Biochemist: The target is a DUF4274 domain-containing protein from Bacillales: MDKKDIKFLEELLYNTDKDDLVRVTRNIENPVILQVFAANYNWNSGFDVPKAILENENCDYGTGLLMFHYADGYRMLESPDNVSASALEEWKDFLIQTYQKLINLQFKSQNIS

The starting design is a 71-residue minibinder: MFNVWIDLFYRLEVRGEDEAAEVVAKLIEEVRRKGESNMSPKEFLERAREKLKEAGSEEGVRVADEIYRLL

Structure prediction before any mutation:
Amino acid sequence: MDKKDIKFLEELLYNTDKDDLVRVTRNIENPVILQVFAANYNWNSGFDVPKAILENENCDYGTGLLMFHYADGYRMLESPDNVSASALEEWKDFLIQTYQKLINLQFKSQNIS
Amino acid sequence: MFNVWIDLFYRLEVRGEDEAAEVVAKLIEEVRRKGESNMSPKEFLERAREKLKEAGSEEGVRVADEIYRLL
Repeated sequence: MDKKDIKFLEELLYNTDKDDLVRVTRNIENPVILQVFAANYNWNSGFDVPKAILENENCDYGTGLLMFHYADGYRMLESPDNVSASALEEWKDFLIQTYQKLINLQFKSQNIS
Repeated sequence: MFNVWIDLFYRLEVRGEDEAAEVVAKLIEEVRRKGESNMSPKEFLERAREKLKEAGSEEGVRVADEIYRLL
């Protein structure tokens, strides 16, 4: 990443309102920025932004895998029935969606490890 | 998982502690509504423990303490 990308990412992480974050995230073209954004986002803020990253056409398989782990994807592997039955709607929906995209290889690239 | 809020809720849910899980869900929503999403994991667990104790959930308190000891 160059200096422009780092500054852009700092604006996203520290100086952008949540409603704007989802919209801006949809327009990010660089898969590396999406990866670094996902890795540094405060996931206590919910799943709207992680979902926008996942649904961005430039989201790499490696970024999907990172987000699956950050969302505690181990629990999906351990007991899919417990995840499906969970009342944590935002979390379980994101985890199920991410899992399905990963196993169905629904990413355009796999360049980030 | 780096999110102890979800970890606490899920552990209670899997154990069938539905009322305790609801207490945790309400706390999560309250913290987000107040703009306190940067709250430390330990501070969240301390608040959750208080709420669970007020609700009379001994299992909820025990699970919160279990996670707290791992931090």

How does it sit on the target?

Structural biologist: Mostly along its first helix. Binder Ile6, Phe9 and Tyr10 cover a hydrophobic patch formed by target Phe47, Ala87, Leu88 and Trp91. On that same helix, Asp7 makes a salt bridge with target Arg75, and Glu13 hydrogen-bonds to target Ser86 and the Ala87 backbone. Binder Arg32, in helix 2, and Ser37 and Asn38, in a loop, gather around target Asn42 and Asn44. All the structures and binding outcomes here are computer predictions, not measurements.

Biochemist: With that as the reference, what does M1H/F2M/S37L do?

Structural biologist: It is predicted to diminish binding sharply, and the variant has no reliable placement. In the reference, binder loop residues Met1 and Phe2 touch target Asp72 and Trp43, while the Ser37 backbone bonds to target Asn42 and Asn44. Leucine may crowd that close approach, but the mutations cannot be separated.

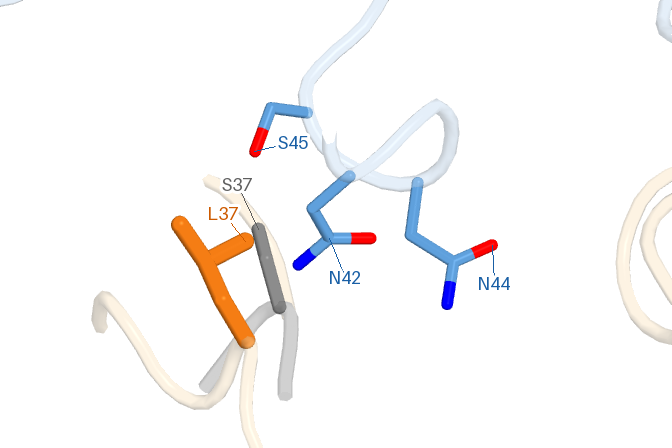
S37L beside target Asn42, Asn44 and Ser45, with the old side chain gray, the new one orange and target residues blue. These views use one predicted model apiece and draw its polar contacts as dashes; the text follows the consensus of the predictions, so the two can differ.

Biochemist: And F2Y/Y10F/E13L?

Structural biologist: The prediction is very harmful, with the binder's position left uncertain. Phenylalanine keeps the ring that binder Tyr10 lays against target Arg75, Asn82 and Trp91, but drops its hydroxyl. Leucine cannot reproduce the side-chain hydrogen bonds of binder Glu13, a plausible cost.

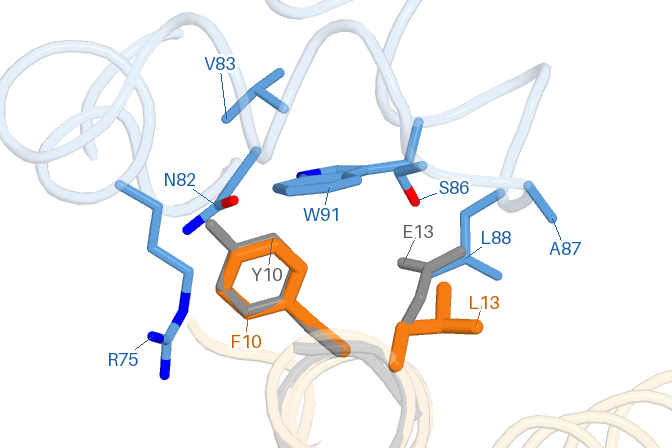
Y10F/E13L near target Arg75, Asn82, Ser86 and Trp91.

Biochemist: What about D7E/K26E?

Structural biologist: That pair is predicted to boost binding greatly and becomes the reference. Binder Glu7 keeps the salt bridge to target Arg75 and adds a hydrogen bond to Tyr74, despite lying near the target's negative Asp72. Its extra methylene may supply useful reach. Binder Tyr10 also gains a bond to target Asn82. Position 26, in helix 2, makes no lasting contact either way, though it could contribute indirectly.

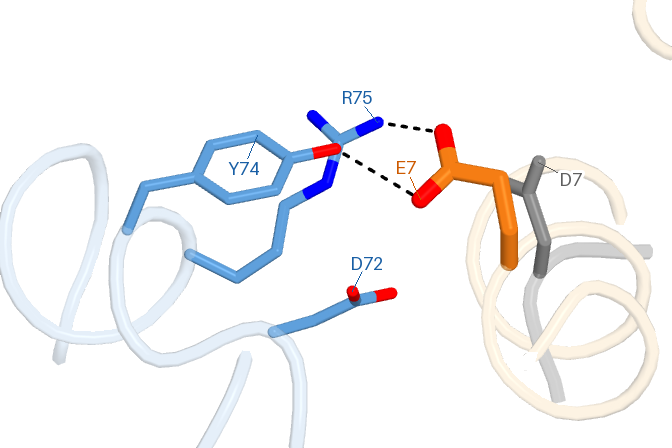
D7E with target Asp72, Tyr74 and Arg75.

Biochemist: How does E13L/R32N fare?

Structural biologist: Predicted binding falls steeply, and no dependable complex emerges. Besides giving up binder Glu13, it removes Arg32, which pairs with target Glu90 and bonds to the Asn44 backbone. Asparagine is neutral and probably too short to span those partners.

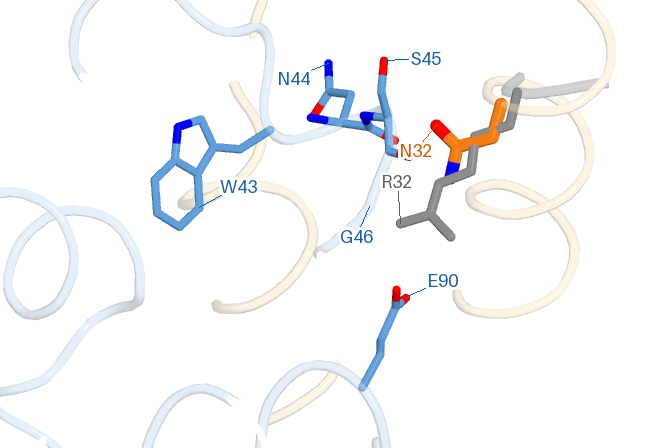
R32N among target Asn44, Ser45 and Glu90.

Biochemist: What happens with A25K/E29R?

Structural biologist: These helix 2 mutations are predicted to be helpful, and both are carried forward. Where binder Ala25 had no stable contact, lysine reaches target Leu88 and bonds to the Ala87 backbone. Binder Arg29 finds no regular partner, but replacing Glu29 removes a negative charge near target Glu90. Added contact and reduced repulsion could both matter.

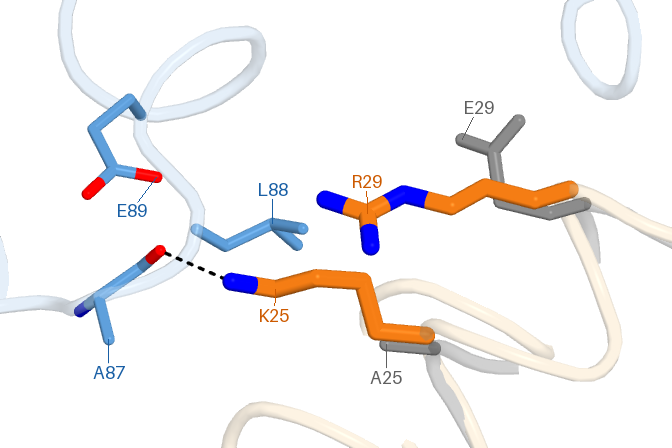
A25K/E29R with target Ala87, Leu88 and Glu89.

Biochemist: And I6Y/K25E/I28M?

Structural biologist: It is expected to diminish binding substantially. Binder Tyr6 covers the same hydrophobic residues as isoleucine, but Glu25 loses the lysine's hold on target Ala87 and Leu88. Binder Met28 only grazes Leu88, whereas Ile28 rested on target Asn44. The loss at position 25 is a reasonable suspect, though it isn't isolated.

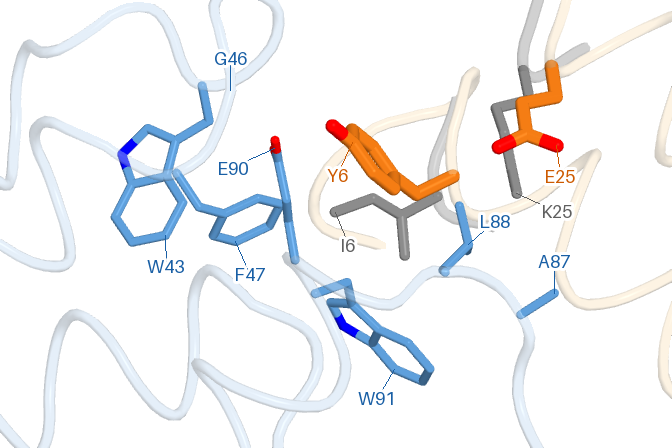
I6Y/K25E near target Phe47, Ala87, Leu88 and Trp91.

Biochemist: What does F2I/W5F give?

Structural biologist: A large predicted loss, without a trustworthy bound arrangement. In the reference, binder Phe2 lies against target His69 and Tyr70, and Trp5, on helix 1, spans target Asn44, Phe47, Leu88 and Glu90. The smaller replacements may cover that surface poorly.

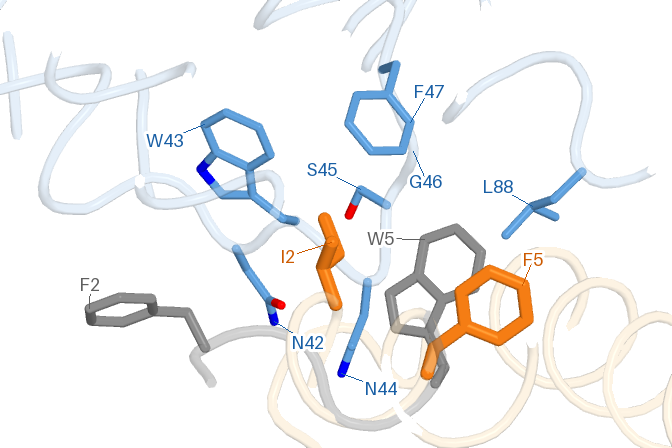
F2I/W5F with target Trp43, Asn44, Phe47 and Leu88.

Biochemist: How about N3H/I6M?

Structural biologist: This is predicted to be very harmful, and its contacts are unresolved. Binder Asn3 touches target Trp43 and bonds to the Tyr70 backbone, while branched Ile6 sits in the hydrophobic patch. A bulkier histidine and a more flexible methionine might each disturb that fit.

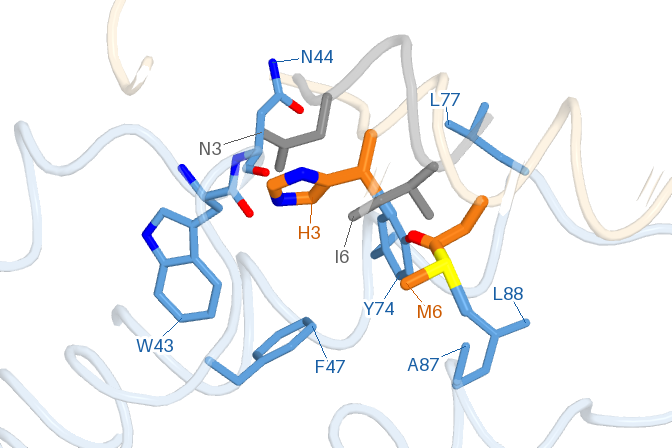
N3H/I6M near target Trp43, Phe47 and Leu88.

Biochemist: And M1F/F2Q/R32K?

Structural biologist: Modelled binding is greatly diminished, with no settled placement. Binder Met1 has no steady contact to lose, but glutamine removes the ring at position 2. Lysine retains the charge of binder Arg32, yet lacks the broad guanidinium group that may let it engage target Asn44 and Glu90 together.

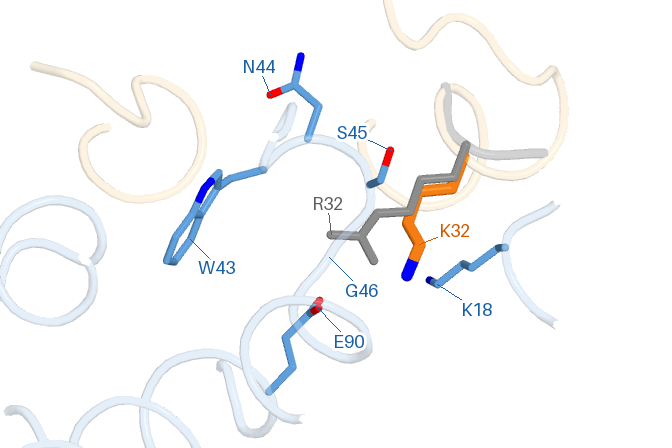
R32K beside target Asn44, Ser45 and Glu90.

Biochemist: What comes of F2L/I28Q/N38L?

Structural biologist: It is predicted to do considerable harm. Binder Gln28 bonds to the target's Asn44 backbone, and Leu38 trades a glancing contact with target Asn42 for packing against Tyr14. However, binder Leu2 leaves target His69 and Tyr70, and binder Arg32 and Ser37 both lose hydrogen bonds to Asn44. The new contacts apparently don't repay the losses.

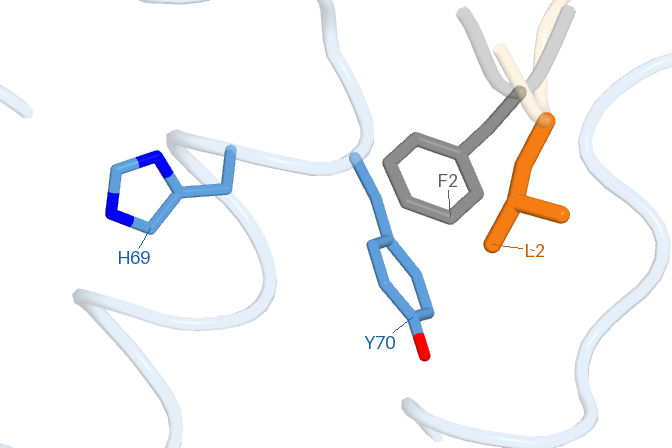
F2L with target His69 and Tyr70.

Biochemist: What about F9A/K25G?

Structural biologist: Binding is predicted to diminish markedly. Binder Ala9 still touches target Leu88 but no longer reaches Ala87, and Gly25 loses the lysine's contacts with both. Trimming these side chains probably leaves that target loop poorly covered, and glycine may also loosen helix 2.

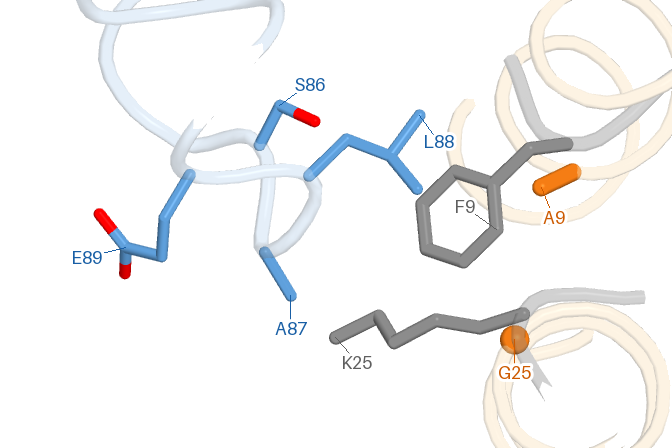
F9A/K25G beside target Ser86, Ala87 and Leu88.

Biochemist: And F2W/E13R?

Structural biologist: Very harmful, by prediction, and the binder cannot be placed with confidence. Tryptophan enlarges the binder's loop residue, while arginine puts a hydrogen-bond donor where Glu13 offered an acceptor. That probably suits the target's Ala87 backbone poorly.

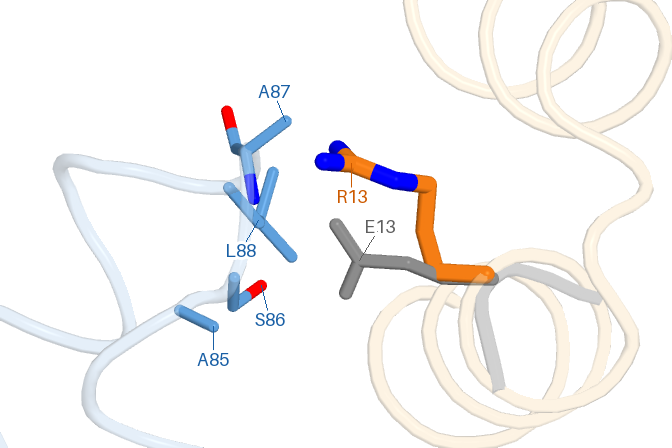
E13R near target Ser86, Ala87 and Leu88.

Biochemist: How does E7D/F9W compare?

Structural biologist: It falls far below the reference in predicted binding, with no clear docking. Aspartate shortens the binder's reach toward target Arg75, and tryptophan may be too bulky against target Ala87 and Leu88. The starting design docks with Asp7, so that reversal alone seems an incomplete explanation.

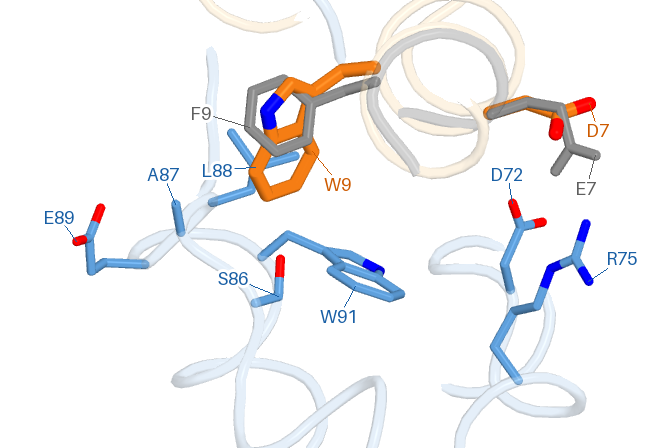
E7D/F9W with target Arg75, Ala87 and Leu88.

Biochemist: What does I6V/I28V/S37E do?

Structural biologist: The model predicts severely diminished binding and gives no firm geometry. The valines shorten binder side chains that meet the hydrophobic patch and target Asn44. Glutamate adds bulk and charge where binder Ser37 nestles against target Asn42, Asn44 and Ser45. Any of these could contribute.

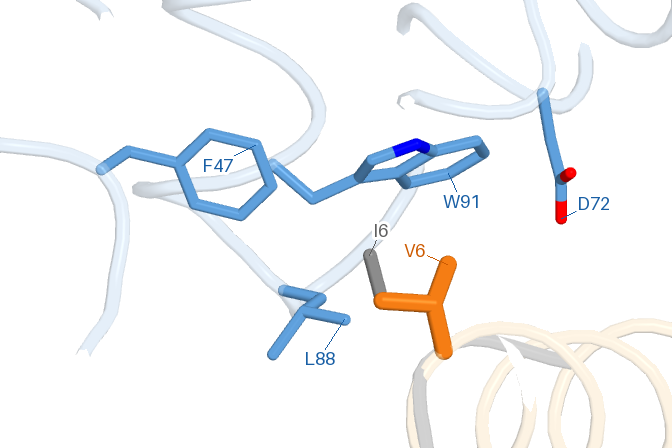
I6V among target Phe47, Leu88 and Trp91.

Biochemist: And I6Y/F9H/K25R?

Structural biologist: This variant is predicted to boost binding and takes over as the reference. Binder Tyr6 keeps the contacts with target Phe47, Leu88 and Trp91, and adds both packing against Trp43 and a bond to its backbone. Binder His9 touches only target Leu88, while Arg25 lies against Ala87 and Leu88 without the lysine's hydrogen bond. Tyr6 also appears in the much poorer variant with Glu25 and Met28, so its value seems to depend on its companions.

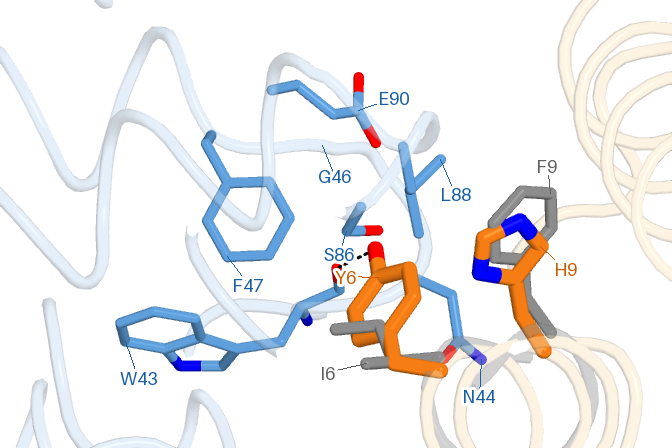
I6Y/F9H near target Trp43, Phe47 and Leu88.

Biochemist: What about M1N/E7K/E13L?

Structural biologist: It is predicted to be highly harmful, leaving the complex ill-defined. Binder Met1 only brushes target Asp72, so the helix mutations look more important. Lys7 would face target Arg75 with a like charge, and Leu13 again cannot bond to target Ser86 and Ala87.

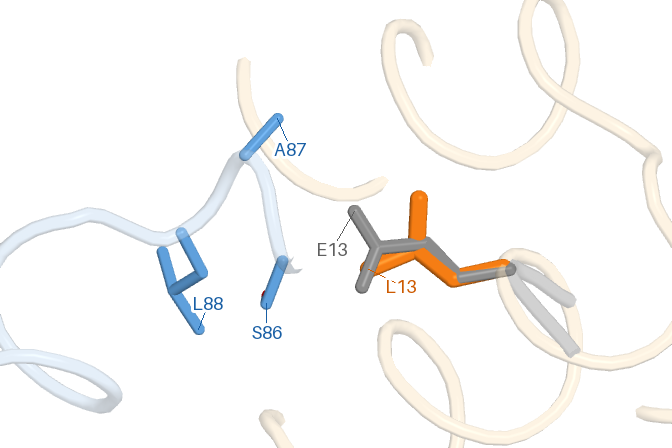
E13L beside target Ser86, Ala87 and Leu88.

Biochemist: How does F2M/Y6F turn out?

Structural biologist: Computed binding drops a long way, and no convincing placement remains. Phenylalanine lacks the hydroxyl that lets binder Tyr6 bond to the target's Trp43 backbone. That suggests the bond matters here, although binder Phe2, lightly touching target Asp72 and Tyr74, changes too.

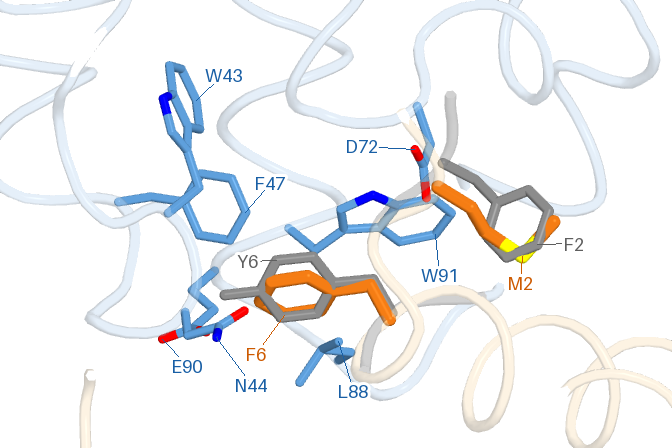
F2M/Y6F with target Trp43, Phe47, Asp72 and Trp91.

Biochemist: And E13K/R25M?

Structural biologist: The pair is predicted to diminish binding heavily, with the new contacts uncertain. Lysine cannot accept hydrogen bonds as binder Glu13 does, and methionine replaces the longer, charged Arg25 against target Ala87 and Leu88. Both may weaken the hold on the same target loop.

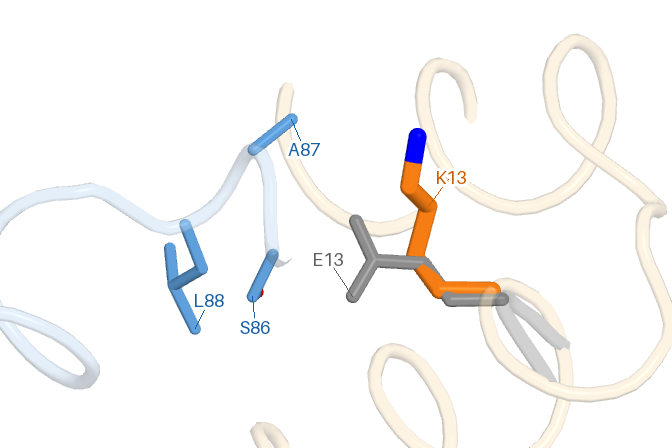
E13K near target Ser86, Ala87 and Leu88.

Biochemist: Which design comes out best overall?

Structural biologist: The one carrying I6Y/D7E/F9H/A25R/K26E/E29R relative to the start. Its interface is confidently modelled, and its predicted binding is far better than the starting design's.

Its sequence is: MFNVWYELHYRLEVRGEDEAAEVVRELIREVRRKGESNMSPKEFLERAREKLKEAGSEEGVRVADEIYRLL

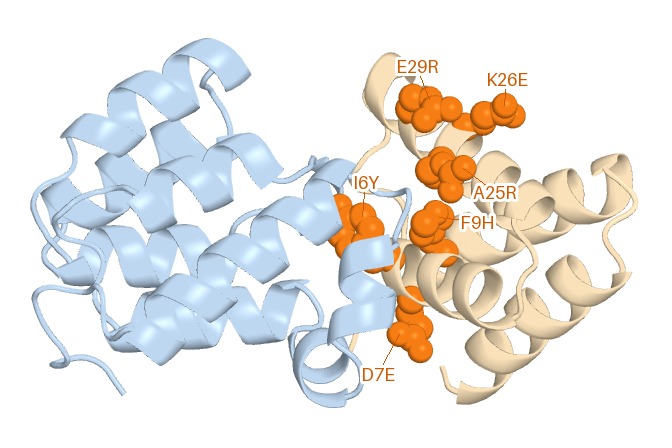
The whole final complex, with the target pale blue, the binder pale orange and side chains that differ from the start as orange spheres.

Biochemist: So what does this target want from a binder?

Structural biologist: The predictions favor a helix that covers target Phe47, Leu88 and Trp91, with polar anchors around that patch. On the binder, that means Tyr6 and Tyr10, which both pack and hydrogen-bond, and a modest ring at position 9. Glu7 serves target Tyr74 and Arg75, and Glu13 serves target Ser86 and Ala87. A long, positive side chain at binder position 25 suits target Ala87 and Leu88, while binder Asn3, Trp5, Arg32 and a small Ser37 surround target Asn44.

They disfavor replacing binder Glu13 or Arg32, a positive charge at position 7, acids at 25 or 29, bulk at 37, and smaller side chains over the hydrophobic patch. Every variant that replaces binder Phe2 also fares much worse, which its shifting contacts don't readily explain. Because the mutations always come in groups, each of these preferences remains an inference.